# Nanobody mutations at a helix and strand of a single-stranded DNA-binding protein

A tyrosine near the C-terminus marks this site on the single-stranded DNA-binding protein from Erysipelotrichaceae. It lies on a β-strand, and the site extends across a short helix to a further stretch of β-structure.

Target: MNLFCVVGEIEQKPELKETANGLKVAEVTLKVQRPFVNSEGYYDYDYIPIEMWRGAAETLCAVAEHGTWISAKGRISTRNHEKDGRTYINPVFIAENVKYLK

Starting nanobody: QVQLQESGGGLVQPGGSLRLSCAASGSFPIIAAMGWYRQAPGKQREQVATILKNGEAYYADSVKGRFTISRDNAKNTVYLQMNSLKPEDTAVYYCNADYLDRDGTARESWGQGTQVTVSS

Predicted starting complex, target first:
Amino acid sequence: MNLFCVVGEIEQKPELKETANGLKVAEVTLKVQRPFVNSEGYYDYDYIPIEMWRGAAETLCAVAEHGTWISAKGRISTRNHEKDGRTYINPVFIAENVKYLK
Amino acid sequence: QVQLQESGGGLVQPGGSLRLSCAASGSFPIIAAMGWYRQAPGKQREQVATILKNGEAYYADSVKGRFTISRDNAKNTVYLQMNSLKPEDTAVYYCNADYLDRDGTARESWGQGTQVTVSS
Repeated sequence: MNLFCVVGEIEQKPELKETANGLKVAEVTLKVQRPFVNSEGYYDYDYIPIEMWRGAAETLCAVAEHGTWISAKGRISTRNHEKDGRTYINPVFIAENVKYLK
Repeated sequence: QVQLQESGGGLVQPGGSLRLSCAASGSFPIIAAMGWYRQAPGKQREQVATILKNGEAYYADSVKGRFTISRDNAKNTVYLQMNSLKPEDTAVYYCNADYLDRDGTARESWGQGTQVTVSS
């Protein structure tokens, strides 16, 4: 099973991009409050990058603004990149179902 | 639910023109984007053109300069003006819409398709 679920606030208005193969893609960072206060009495936040493709990306860019709340669920993929002869494997959070909450 | 009805397909000679229409119906949800895809026999369905709610339009490289997508927001209708048609444009053209339902869930709807044939 490969699944993530995140609810949070869009940090910055997304931009619709196109790959070399003509596929639509967009990325947005969700600001997600941690469910506990820190030692200073404030809530901390996680900033989680979410990637969307094709119709999901088009919808995101058409309706989302800074401060829009969304619920995203999907799969965790990976990308490899090489630097100085080393391979780095980075997780990629690909949203497959999105609900716009506000 | 959004339901889509395409029209305007047909047979045309190379170099000719056609205008496709796609009307969205149902309760009037927020339609984030509408567009056209096509599928030729033995090939995968490919994007042709998409227009966002804000009017921004995107085209496949193979149709840039020949096809123009537009929308009439009052009628929830999208149009594809196809000029300088080539035999390789022969396909079934499908209307597509990305919309939000009343709960705010992102949804997708497809038309039944309209045949475009470019042949001498």

All structures and outcomes here are computed from models of the interface, not measured. Each variant is built on, and compared with, the current lead, initially the starting nanobody. Mutations are always in the binder, and numbering is sequential along each chain.

## Y58T

Binder Y58, in CDR2, rests against target L16 and K24. The threonine variant ranks worse. It keeps the K24 contact but loses L16, probably because it is too short to span both.

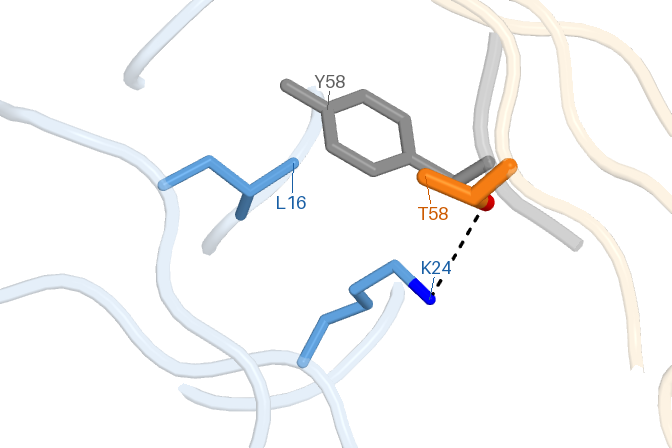
Y58T beside target L16 and K24, with the old side chain gray, the new one orange and target residues blue. Dashes in these pictures mark polar contacts in a single prediction; the text counts only contacts that most of the models share.

## Y58K + L100I

Y58 changes together with binder L100, a CDR3 residue touching target V63 and Y100. The pair scores far below the current lead. The binder cannot be placed reliably; lysine near target K24 and branching at position 100 are both possible causes.

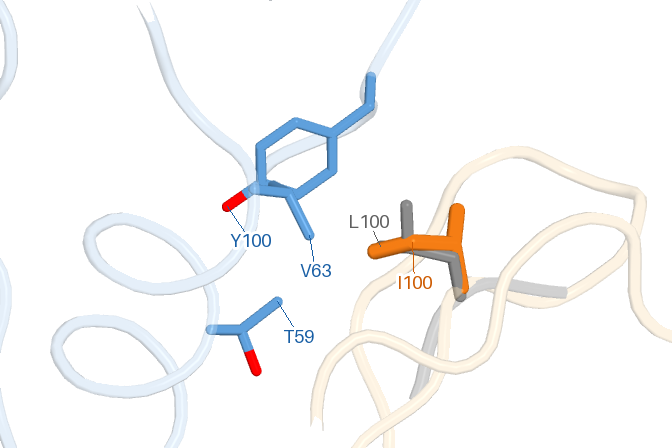
L100I with target T59, V63 and Y100.

## Y58Q

Glutamine replaces the ring lying against target L16 and K24. The mutation is predicted to be very harmful. The pose becomes uncertain, suggesting that a flexible polar chain substitutes poorly for a broad aromatic face.

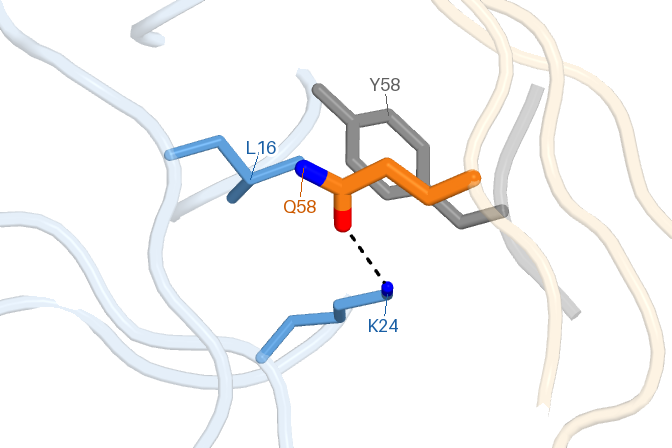
Y58Q with target L16 and K24.

## T50Y + Y58M

Binder T50, in CDR2, only grazes target E58, while Y58 covers target L16 and K24. This variant ranks far worse and has no dependable pose. Added bulk at 50 cannot be separated from loss of the ring at 58.

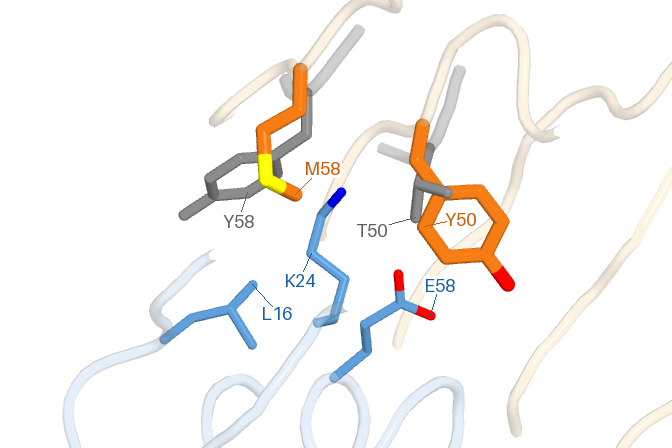
T50Y + Y58M with target L16, K24 and E58.

## G104P

Binder G104, in CDR3, forms a backbone hydrogen bond with target Y100. Proline is predicted to destabilize the complex severely, and the docking is unresolved. Its lack of an amide hydrogen and its restricted backbone probably suit this strand pairing poorly.

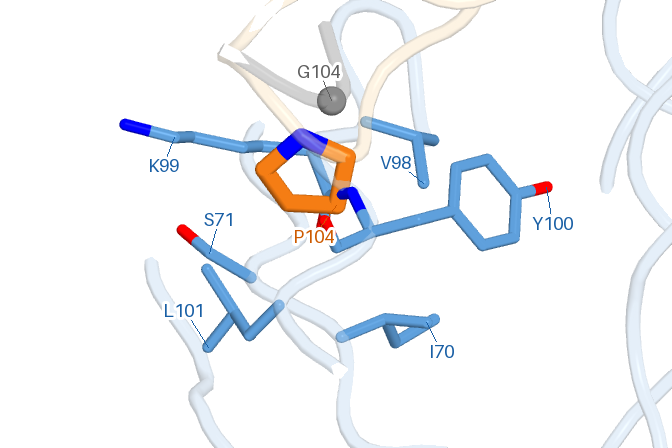
G104P overlaid on the earlier pose, with target I70, S71 and V98 to L101.

## A32V + T105L

Binder A32, in CDR1, sits against target T59, and T105, in CDR3, brushes target V98 and K99. The variant scores far below the current lead. No clear binding mode emerges, and either larger side chain could be responsible.

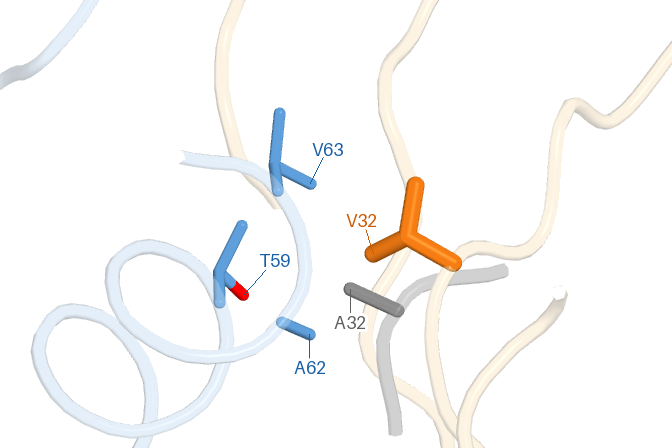
A32V with target T59, A62 and V63.

## L52W + K53E

In CDR2, binder L52 leans on target E58, and K53 has marginal contact with target A62. Together the mutations are predicted to be strongly harmful. The pose is unreliable, perhaps because tryptophan crowds the helix or the new acid repels target E58.

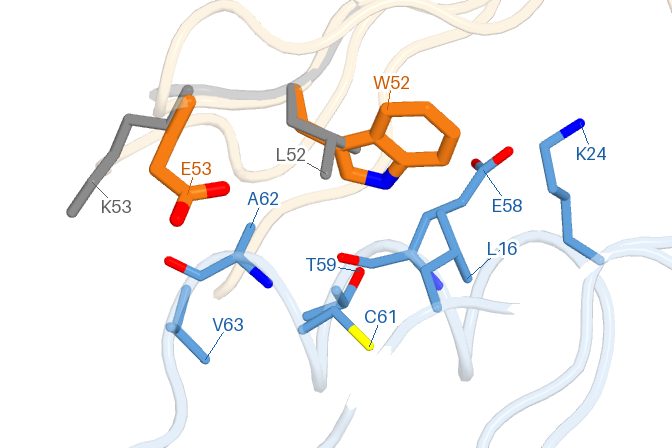
L52W + K53E overlaid on the earlier pose, with target residues including E58 and A62.

## A32V + D98E

A32 contacts target T59, while binder D98, in CDR3, lies against target G55 and near the like-charged E58. The combination ranks far worse, with no settled pose. Glutamate retains the charge conflict and adds length, but valine could equally be the cause.

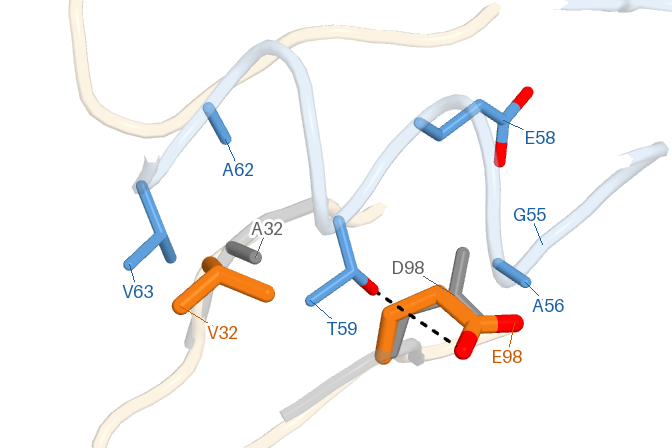
A32V + D98E with target helix residues including G55, E58 and T59.

## L100F

Binder L100 makes hydrophobic contact with target V63 and Y100. Phenylalanine scores far lower, and the model cannot position the binder with confidence. A rigid ring may not fit the space that leucine fills.

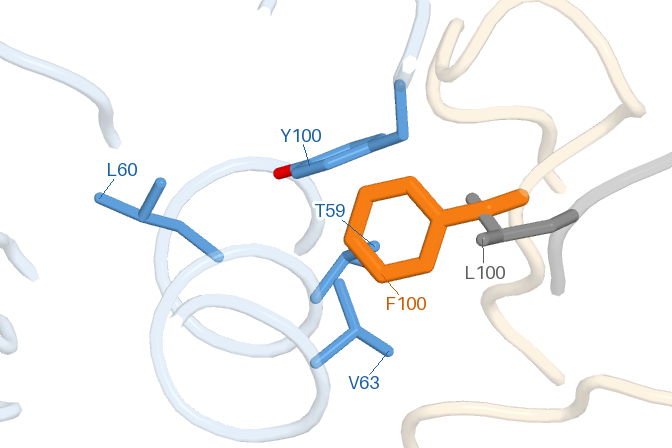
L100F overlaid on the earlier pose, with target T59, L60, V63 and Y100.

## L52I

L52, which touches target E58, becomes its isomer. The variant ranks worse, and its pose is doubtful. Because size and hydrophobicity are preserved, side-chain shape probably matters here.

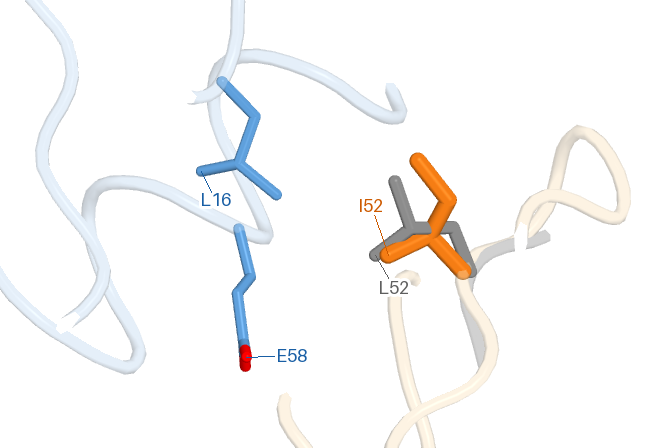
L52I with target L16 and E58.

## G104T

Threonine replaces the glycine paired with the backbone of target Y100. A large destabilization is predicted, with no trustworthy pose. Threonine retains an amide hydrogen, so this result and the proline result together suggest a need for glycine's small size or conformational freedom.

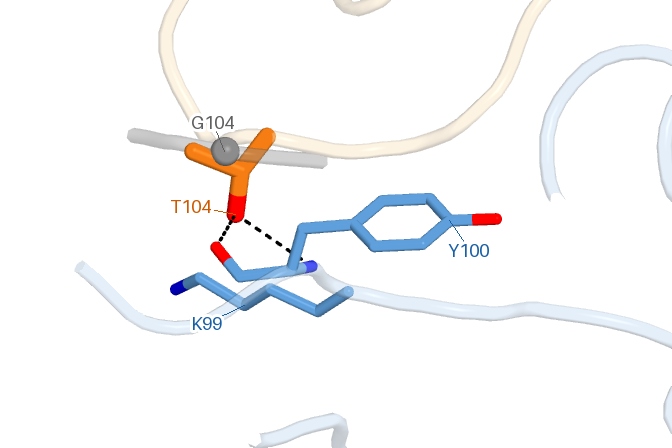
G104T with target K99 and Y100.

## A33I

Binder A33, in CDR1, just reaches target E58. Isoleucine scores far below the current lead and leaves the binding mode undefined. The light contact may reflect a gap too narrow for a branched side chain.

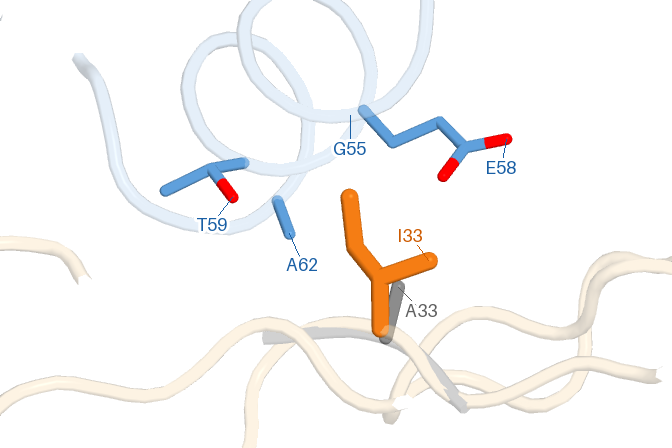
A33I overlaid on the earlier pose, with target G55, E58, T59 and A62.

## A106L

Binder A106, in CDR3, shares a backbone hydrogen bond with target V98. Leucine is predicted to be very harmful. The pose is indeterminate, plausibly because extra bulk holds the two backbones apart.

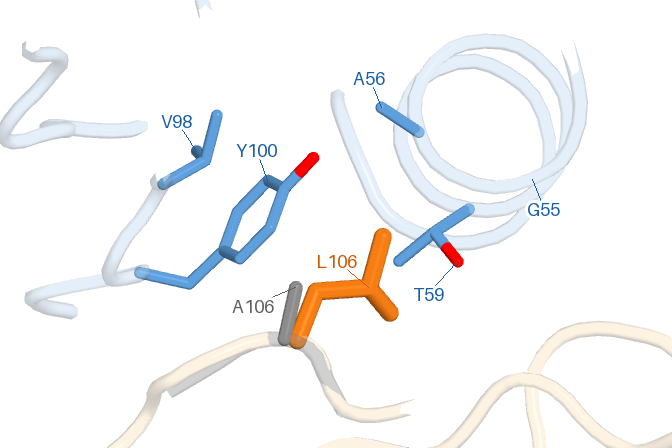
A106L overlaid on the earlier pose, with target G55, A56, T59, V98 and Y100.

## L52Y + D103Q

L52 rests on target E58, and binder D103, in CDR3, skims target K99 and Y100. The pair ranks worse. With the pose in doubt, the contacts cannot show which mutation is responsible.

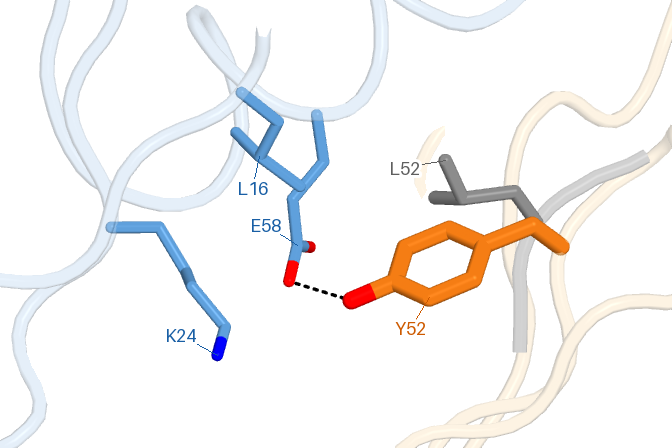
L52Y with target L16, K24 and E58.

## L100Y

Tyrosine replaces the binder leucine that contacts target V63 and Y100. The variant scores far lower, without a credible pose. As with phenylalanine, an aromatic ring appears to be the wrong shape here.

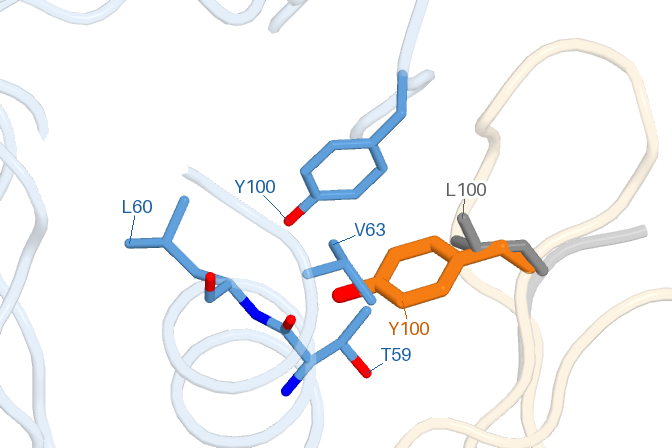
L100Y overlaid on the earlier pose, with target T59, L60, V63 and Y100.

## P29R

Binder P29, in CDR1, has no consistent contact with the target. Arginine ranks better, and this variant becomes the current lead. R29 lightly touches target Y100, and binder A106 gains packing against target V98. Removing proline may let the loops settle differently, since the direct contact explains little.

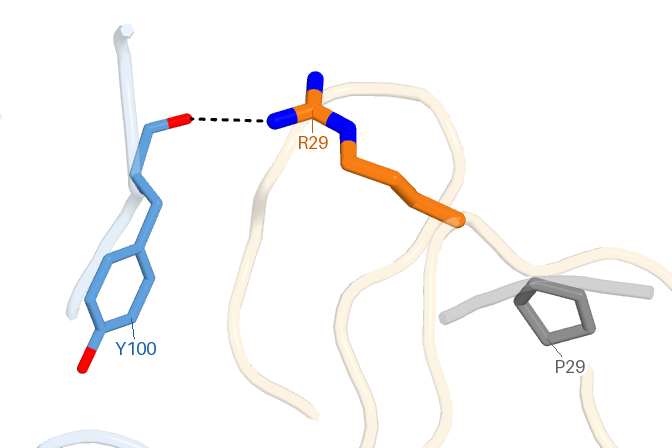
P29R with target Y100.

## I30V + K53I

In the current lead, binder I30 in CDR1 lies against target V63, and K53 makes no persistent contact. The pair scores above that lead and is carried forward. V30 now only grazes target V63, and I53 grazes target A62. Binder L52 gains contact with target A62, while L100 loses target V63. These mixed shifts do not clearly explain the gain, and neither mutation can be credited alone.

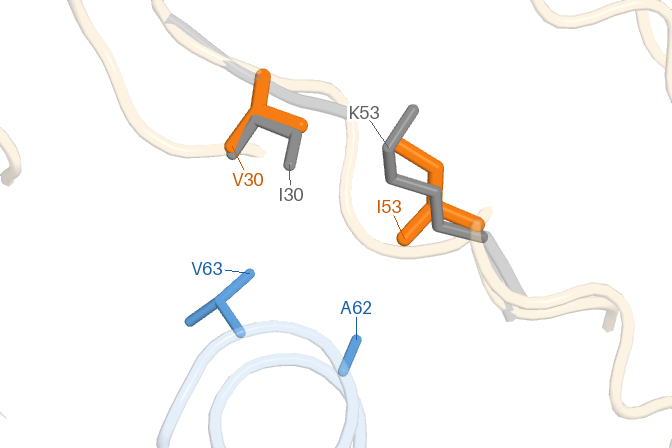
I30V + K53I with target A62 and V63.

## D98N

Binder D98 touches target G55, with its negative charge close to target E58. Asparagine is predicted to stabilize the complex and joins the current lead. N98 keeps the G55 contact, and binder T50 gains a hydrogen bond to target E58. The likely reason is that an amide of similar size removes the repulsion while preserving the fit.

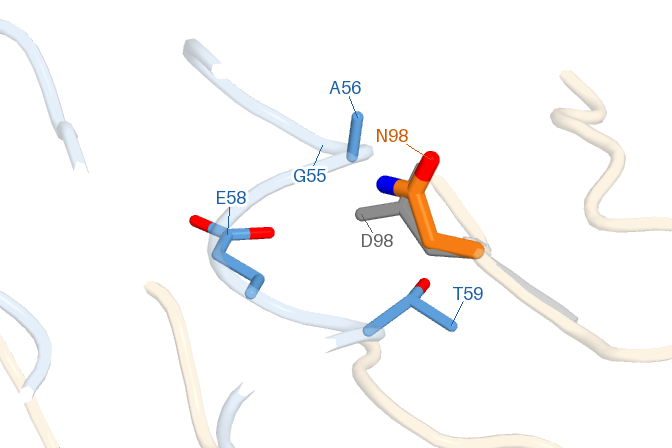
D98N with target G55, A56, E58 and T59.

## L52R

Arginine replaces the leucine resting on target E58. The variant ranks worse, so the current lead stands. R52 forms a salt bridge with target E58 and contacts target C61 and A62. However, binder T50 loses its hydrogen bond and packing with E58, and binder Y58 loses target L16. The new ion pair apparently does not repay the disruption of its neighbors.

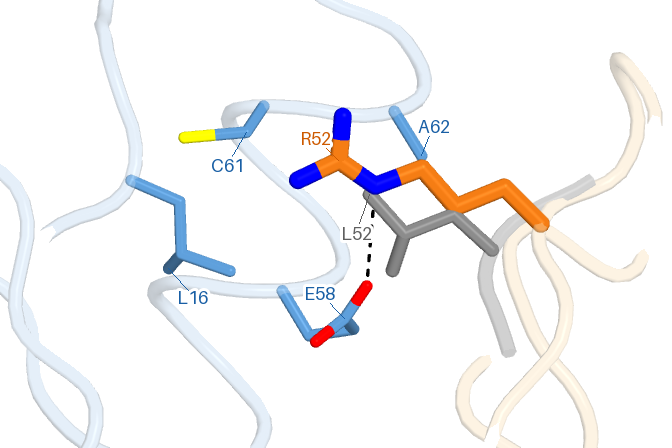
L52R with target L16, E58, C61 and A62.

## The resulting design

The best design carries P29R + I30V + K53I + D98N. It ranks far better than the starting nanobody, and its interface is predicted with confidence.

Sequence: QVQLQESGGGLVQPGGSLRLSCAASGSFRVIAAMGWYRQAPGKQREQVATILINGEAYYADSVKGRFTISRDNAKNTVYLQMNSLKPEDTAVYYCNANYLDRDGTARESWGQGTQVTVSS

In this model, binder L100 contacts target T59, V63 and Y100, and A33 rests against target E58. Binder R29 lies against target K102 despite their like charges.

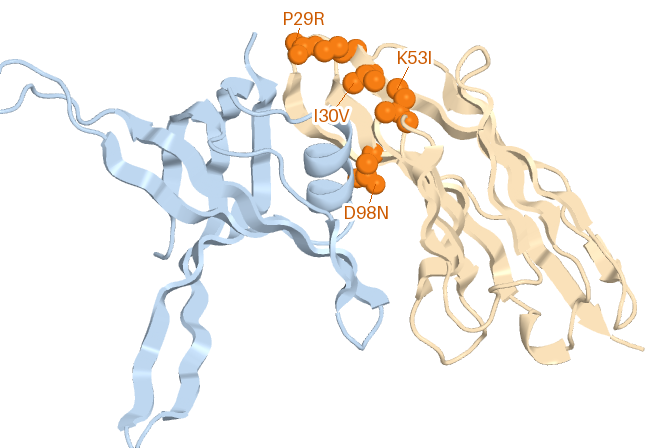
The whole final complex, with the target pale blue, the binder pale orange and side chains that differ from the start as orange spheres.

## What the target wants from a binder

Along the target's V98 to Y100 strand, the predictions favor backbone pairing through small residues, glycine at binder 104 and alanine at 106. Leucine at binder 100 supplies the neighboring hydrophobic contact, where aromatic rings fare poorly.

Against the helix, they favor alanine at binder 32 and 33, although position 32 changes only in combination. Target E58 is best met by neutral partners: a hydrogen bond from T50, packing from L52 and asparagine at 98. Target L16 and K24 are best covered by tyrosine at binder 58, with framework Q47 hydrogen-bonding to K24.

At the periphery, the predictions favor arginine over proline at binder 29, and V30 with I53 as a pair. They disfavor added bulk at the closely fitted positions, an acid at binder 98, and a salt bridge that displaces existing contacts.